Side-chain chemistry of a nanobody against a fungal carrier domain

A surface that mixes exposed aromatic rings with acidic side chains sets a binder a double problem: it must cover the hydrophobic groups while compensating any nearby carboxylate for the water it displaces. The largely helical site considered here is such a surface. It lies on the carrier domain of hybrid PKS-NRPS synthetase 1 from Dothistroma septosporum, and the binder is a nanobody (VHH). All structures and effects on binding are computed, not measured.

Target sequence: SADQLVEAEVLRIWREVLGEEAHLDSESDFFSVGGDSLLVIKLQAGIKALMGLSISLAELYETSTLREMAEKMASVR

Starting nanobody: QLQLVESGGGLVQAGGSMRLSCAASRNDILDGKGWHRQAPGKQRELVAKISETSTHQADSVKGRFTISRDNTKNTVYLQMNSLKVEDTAVYYCAAFDVVDLEIYWGQGTQVTVSS

The two are predicted to dock like this:
């Protein structure tokens, strides 16, 4: 589905930012799995560079699970 | 600096209930308030979080756990019902501080569910 395609895009960015570690799925939370304030800035930049979307840091903290973040990206595309 | 203090953990039998509290040292509303947990040998995972407008619970706890807040006490609660042995973990409170753009973690409180 379109939502699954967006989630795959976001997951790819998460892996670039977080490194190739823990199993990540739709319920993974960016901060639970090792994200921090520096990494969220890299995530914001990655989303802009790879998806063409501008999103605030506050919004990234609010949509911190993979599913929520992908839904947010799909809604603003 | 923002300090988060968890309380309410302990030992409980399966099927029982427990309420965790997380008090913040500052008297304001923070985005990204929530509860995470980590069982021995497992990755830390989100349990529940609350914002100005919505709540979110992990699928594994939906229908059993409820997150709420009392802004007059600057406190977030996790009501845990129908507890299972697999809920055994250290539970951490987390909050995003909009002033310094940092996420803060509590020290954790142990919840042990016995069969």

Residues are numbered sequentially along each chain, without an antibody numbering scheme. At the start, the nanobody's framework residues H36, Q43, R44 and L46 lie against target D29, S32 and V33. In CDR2, K49 reaches target E62, S64 and E68, while CDR3 and the adjoining W105 cover target F31, L57 and Y61. Every change is made in the binder, and each round is built on and compared with the template, meaning the best design so far.

Round 1. K49Y/F96W/E102F/I103Y may render the binder far less potent than the starting template, according to the prediction. In the template, K49 hydrogen-bonds to target S64 and the E62 backbone and forms a salt bridge with E68. In CDR3, F96 rests on target Y61, E102 hydrogen-bonds to target S37, and I103 lies against target F31 and Y61. The variant cannot be placed reliably, so its contacts are unknown. Losing the lysine's charge or crowding the interface with larger rings could each be responsible.

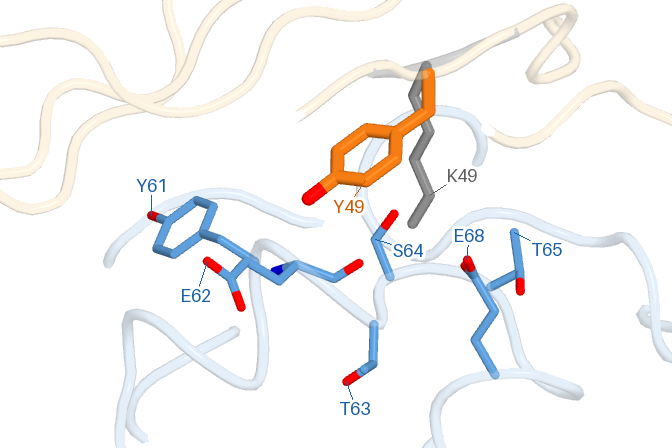
K49Y, laid onto the template's pose near target E62, S64 and E68, with the old side chain gray, the new one orange and target residues blue. Here and below, any dashes link polar atoms that lie close in one sampled model; the text follows the consensus of the predictions, so the two can differ.

Round 2. With A58R/L101P/E102V, the binder is predicted to be far tighter than the template. In CDR2, an alanine that only grazes target E27 becomes an arginine that forms a salt bridge with it. In CDR3, P101 keeps the leucine's packing on target L57 and adds a backbone hydrogen bond to target Y61, while V102 gives up the glutamate's hydrogen bond to target S37. Adding a positive charge and removing a negative one plausibly suits this acidic site, although the round does not separate their effects. All three changes are carried forward.

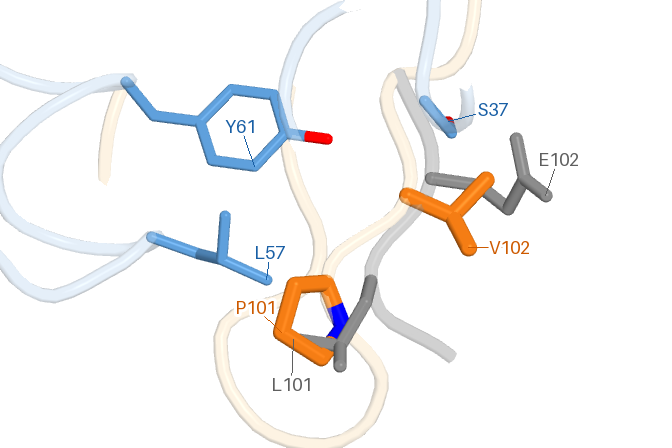
L101P and E102V with target S37, L57 and Y61.

Round 3. D31G/R58A/P101L/I103K is computed to be highly unfavorable for binding. It removes the CDR1 aspartate that lies near the like charge of target E62, but also the arginine paired with target E27. It further restores leucine at 101 and puts a charged residue where I103 packs against target F31. No dependable bound arrangement emerges, so the lost salt bridge and hydrophobic contact remain only possible causes.

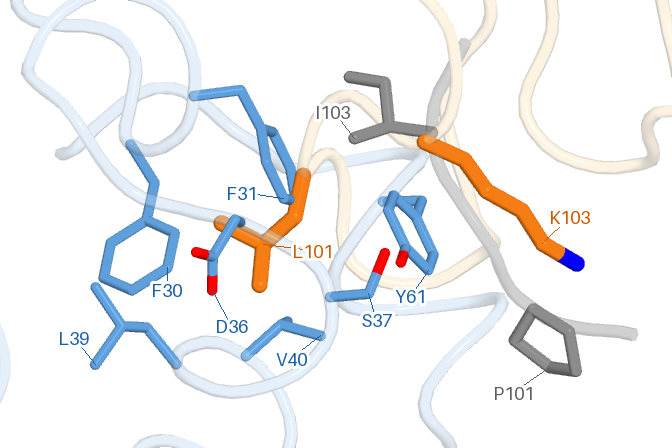
I103K and P101L, laid onto the template's pose near target F31, S37 and Y61.

Round 4. The expected effect of L30I/E52S/R58A/I103F is that binding becomes much weaker. Binder positions 30 and 52 have no lasting contact with the target before or after. F103 keeps the isoleucine's contacts with target F31 and S37 and also reaches Y61. Alanine at 58, however, loses the salt bridge to target E27. Binder D59 also lets go of E27, and R44 loses its hydrogen bond to the target F31 backbone. These polar losses probably outweigh the added aromatic packing.

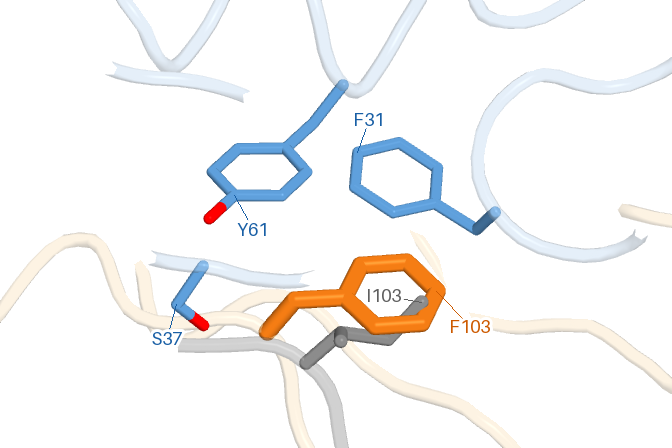
I103F with target F31, S37 and Y61.

Round 5. When P101L is tried alone, modelled binding holds about steady. Leucine keeps the backbone hydrogen bond to target Y61 but not the proline's packing on target L57, and binder D31 is no longer close to target E62. The proline therefore seems dispensable, which points to A58R, E102V or both as the source of the gain in round 2. The template retains P101.

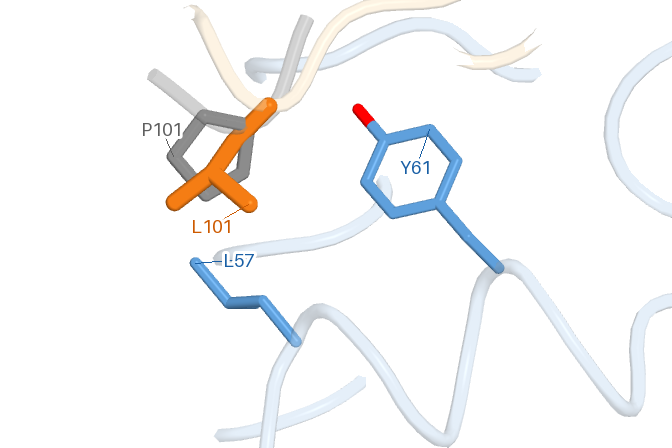
P101L with target L57 and Y61.

Round 6. D31Y may leave the binder about as potent as the template, by prediction. The change removes a carboxylate from the neighborhood of target E62, and the tyrosine only brushes that residue. Relieving like-charge repulsion can help in principle, but here the repulsion may be mild, and the ring adds little contact. D31 stays.

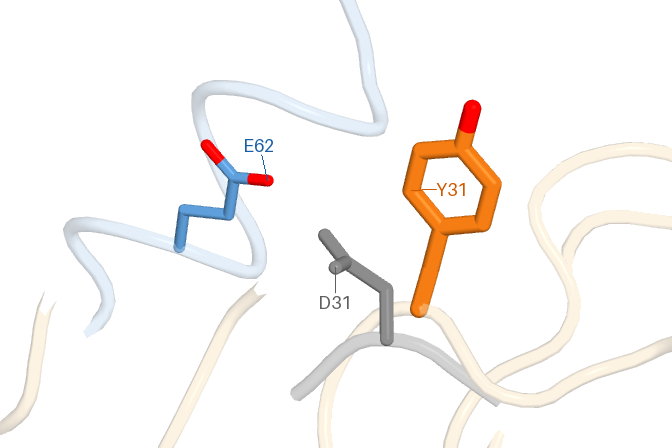
D31Y with target E62.

Round 7. The K49H variant is predicted to bind far more loosely than the template. Lysine places a charged amine among the target's E62 backbone, S64 and E68, whereas the histidine variant has no reliable placement on the target. Histidine is shorter and mostly uncharged at neutral pH, so it probably cannot reproduce this network. This single change identifies K49 as important and suggests that K49Y contributes to the result of round 1.

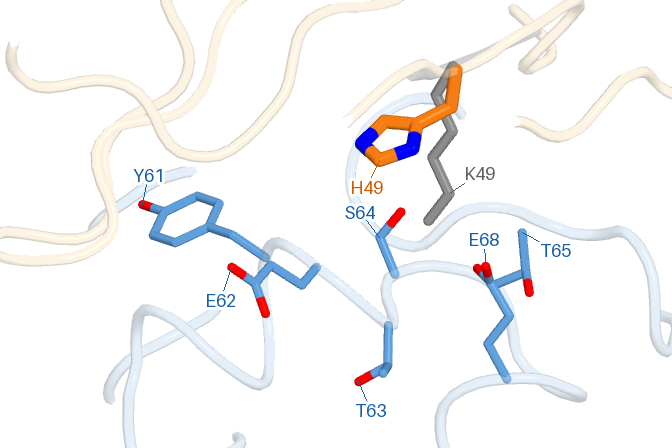
K49H, laid onto the template's pose near target E62, S64 and E68.

Round 8. K33M/R58A/I103M is computed to be roughly neutral for binding. The salt bridge to target E27 disappears, as do some backbone hydrogen bonds, while M103 continues to pack against target F31. New contacts gather on target Y61: binder M33 and I50 hydrogen-bond to it through their backbones, and K49 packs against it and bonds to its backbone. These gains may offset the missing arginine, though no single change can be credited. The template is unchanged.

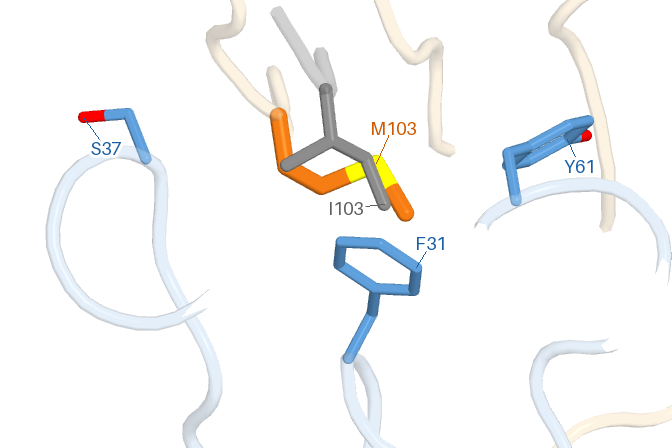
I103M with target F31, S37 and Y61.

Round 9. The likely effect of R58N/V102L/I103Q, as modelled, is much weaker binding. The short, neutral N58 hardly reaches target E27, and binder D59 loses its hold on that residue too. L102 is as peripheral as the valine it replaces. Q103 lies against target F31 and Y61 but lacks the backbone hydrogen bond to target S37. Both the lost ion pair and the cost of placing an amide against aromatic rings may contribute.

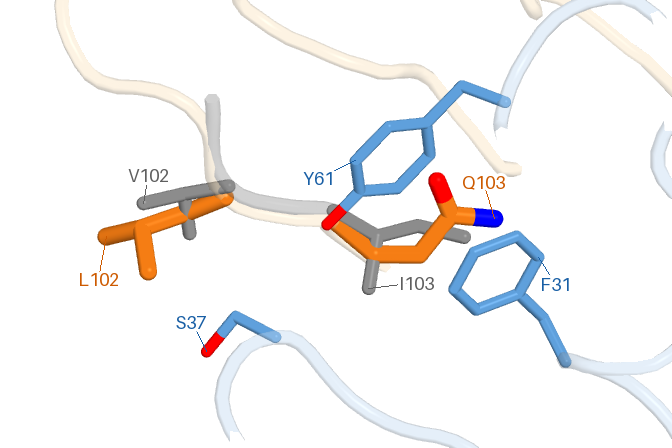
I103Q and V102L with target F31, S37 and Y61.

Round 10. With S54K, modelled binding to the target rises. The CDR2 serine has no persistent contact, whereas the lysine lies along target E62, and the neighboring binder residues S51 and T53 now hydrogen-bond to that glutamate. A long, positive side chain plausibly helps settle the loop against this acidic patch. K54 joins the template.

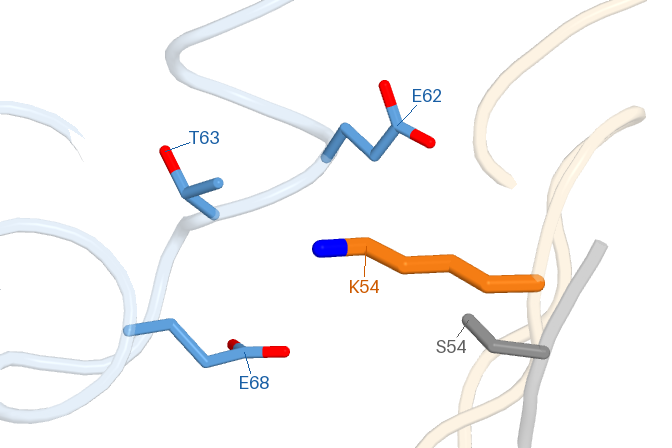
S54K with target E62, T63 and E68.

Round 11. H56Y is predicted to leave the binder about as potent as the new template. The CDR2 histidine packs against target E68 and hydrogen-bonds to it. Tyrosine instead rests on target T65 and bonds to target E27, while binder T53 loses its bond to target E62 and binder D59 its salt bridge to target R67. The exchange appears to balance out, and H56 is kept.

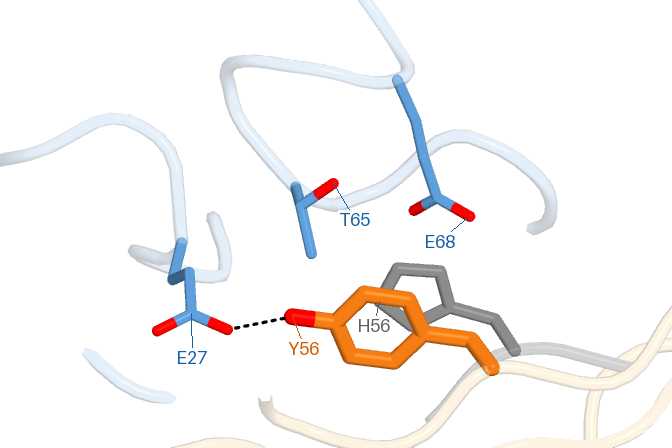
H56Y with target E27, T65 and E68.

Round 12. The F96Y variant is expected to bind on a par with the template. Phenylalanine contacts target L57 and Y61, but tyrosine keeps only Y61, and its hydroxyl finds no partner on the target. Binder P101 gains packing and a backbone hydrogen bond with target Y61, perhaps in compensation. The change is not adopted in this round.

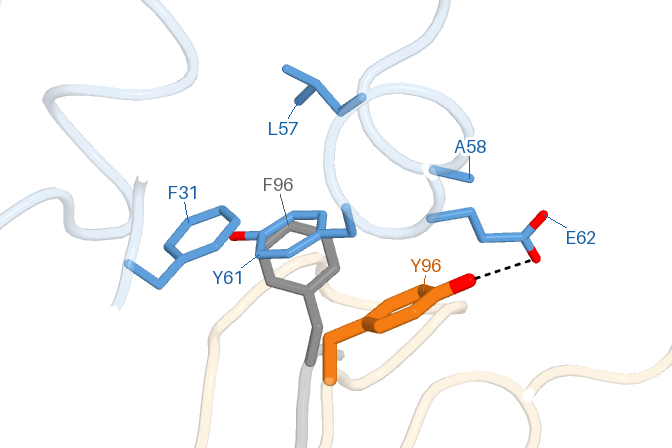
F96Y with target L57, Y61 and E62.

Round 13. T53Q/R58K/A94D/I103K is computed to be unfavorable for binding. Q53 loses the threonine's hydrogen bond to target E62. K58 preserves the salt bridge to target E27, but the one between binder D59 and target R67 is lost. D94 makes no stable contact where alanine lightly touched target Y61, and K103 packs against target F31 and Y61 with a backbone hydrogen bond to S37. Bringing charges close to these rings may carry a desolvation cost, but the four effects cannot be separated.

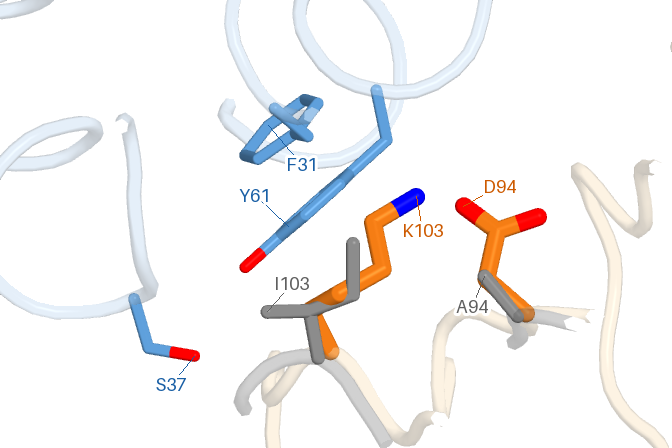
I103K and A94D with target F31, S37 and Y61.

Round 14. The expected effect of G32I/K54R/H56Y/V102G is that binding becomes neither stronger nor weaker. Binder I32 adds packing on target Y61 and E62, and R54 leaves target E62 for a salt bridge with E68. Y56 again trades target E68 for E27 and T65. Position 102 remains marginal as glycine, and P101 loses its packing on target L57. Gains and losses seem to cancel, and the template stands.

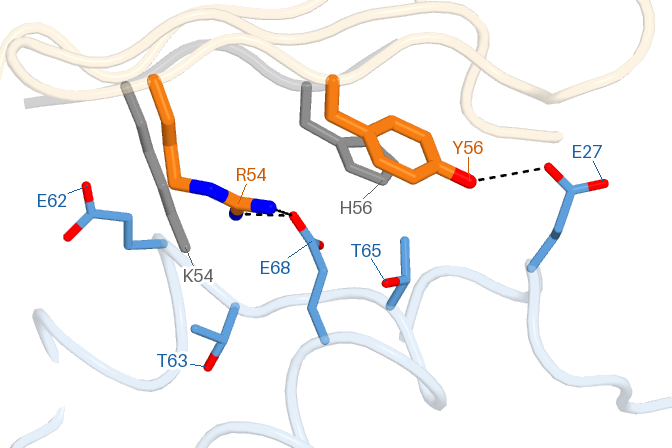
H56Y and K54R with target E27, E62, T65 and E68.

Round 15. When I29G/Q57Y/F96Y/I103M is tried, binding rises in the model. Binder positions 29 and 57 make no sustained target contact in either form. Y96 gives up target L57 but stays on Y61, and this time it hydrogen-bonds to target E62. M103 spans target F31 and Y61, where isoleucine reaches only F31. In addition, K54 bonds to the target E62 backbone and P101 packs against target Y61. Since F96Y alone is neutral, the gain may reflect cooperation with the flexible methionine, although indirect effects of the other changes cannot be excluded. All four enter the template.

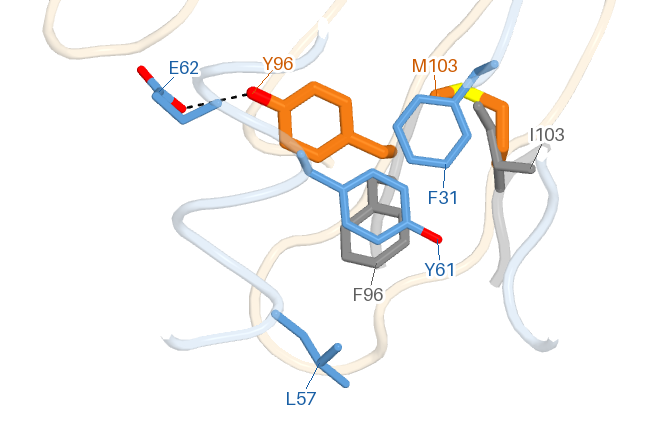
F96Y and I103M with target F31, L57, Y61 and E62.

Round 16. H56Y/R58A/V98T may, by prediction, render the binder far less potent than this template. Y56 packs against target T65 and E68 without the histidine's hydrogen bond, and alanine at 58 cannot pair with target E27. In CDR3, T98 loses the valine's contact with target A58, and Y96 no longer bonds to target E62. The decline could stem from any of these losses.

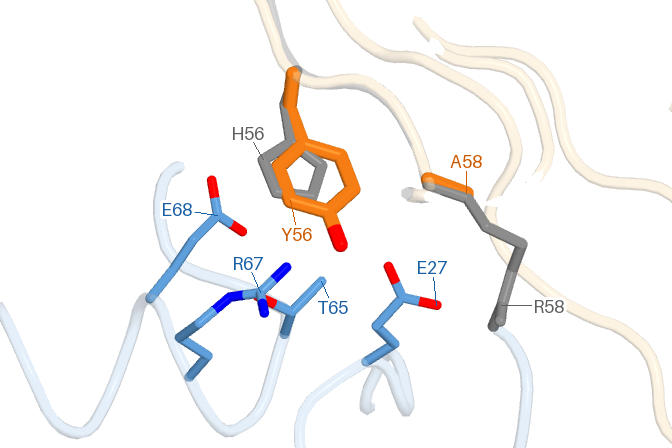
H56Y and R58A with target E27, T65, R67 and E68.

Round 17. With R58A alone, the binder is predicted to be far looser than the template. The arginine's packing and salt bridge with target E27 shrink to a glancing contact. Hydrogen bonds also disappear elsewhere, from binder R44 to the target S32 backbone and from binder K54 and Y96 to target E62. This isolates the importance of R58 in this template and suggests that its ion pair helps hold the wider interface in register.

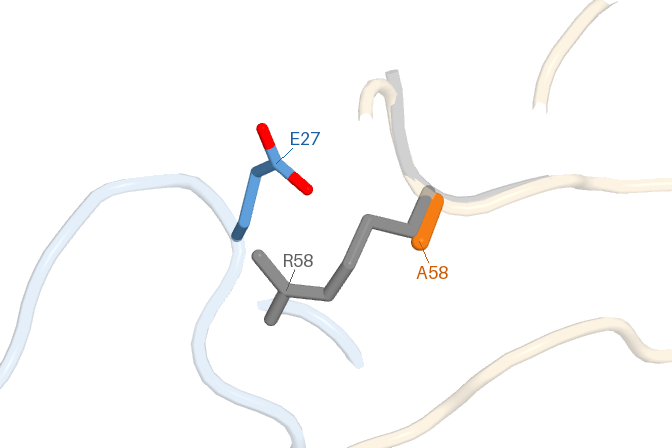
R58A with target E27.

Round 18. H56F/R58H/V98M is computed to be strongly unfavorable for binding. Packing survives at each position, with F56 on target T65 and E68, H58 on target E27, and M98 on target A58. What disappears is the hydrogen bond to target E68 and the salt bridge to E27. The result suggests that merely covering these carboxylates is a poor substitute for giving them polar partners.

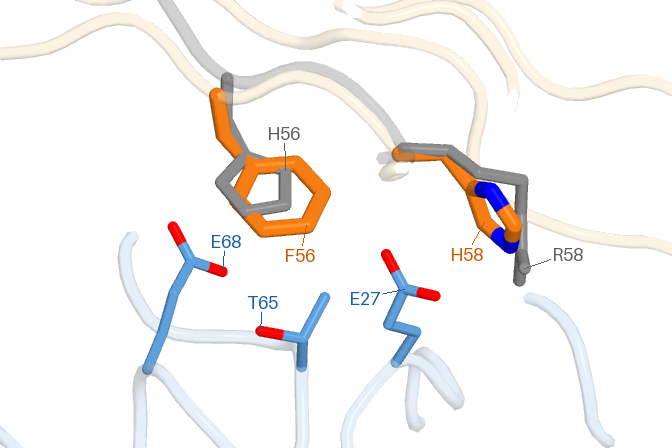
H56F and R58H with target E27, T65 and E68.

Round 19. The likely effect of H56Y/R58A/V98K, as modelled, is weaker binding. The hydrogen bond to target E68 and the salt bridge to E27 are again lost, K98 only skims target A58, and binder R44 loses its bond to the target S32 backbone. The decline is smaller than in round 16, which differs only at position 98. Lysine's charge may partly compensate on this acidic target, but its direct contacts do not explain the difference.

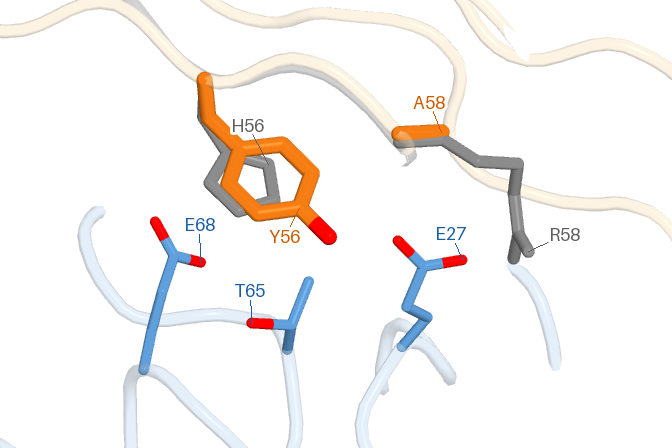
H56Y and R58A with target E27, T65 and E68.

The best design overall is the template from round 15, which is predicted to bind far better than the starting nanobody and has a confidently modelled interface. It carries I29G/S54K/Q57Y/A58R/F96Y/L101P/E102V/I103M.

Final sequence: QLQLVESGGGLVQAGGSMRLSCAASRNDGLDGKGWHRQAPGKQRELVAKISETKTHYRDSVKGRFTISRDNTKNTVYLQMNSLKVEDTAVYYCAAYDVVDPVMYWGQGTQVTVSS

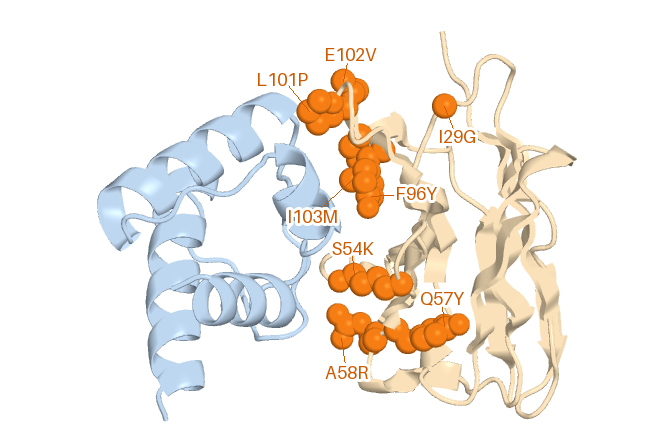
The whole final complex, with the target pale blue, the binder pale orange and the side chains that differ from the start as orange spheres.

The predictions favor, above all, long positive side chains in CDR2 facing the target's glutamates. Single changes support three of them: K49 among target E62, S64 and E68, K54 against target E62 and E68, and R58 paired with target E27. Binder S51 and H56 add hydrogen bonds to the same acidic surface, and tyrosine at 56 is tolerated where it finds a hydrogen bond of its own. The framework contacts around target S32 and F31 persist in the final design, although those binder residues are never varied.

Over target F31, L57 and Y61, the predictions favor uncharged, largely hydrophobic CDR3 side chains. Y96 and M103 belong to the best combination without being individually shown to help, and V98 covers target A58. Position 101 accepts proline or leucine, and the nonpolar residues tried at 102 make little contact. The changes to avoid are shorter, neutral residues at 49 or 58, the latter tolerated only in a variant that gains contacts elsewhere, and, less certainly, charged or strongly polar residues at 103.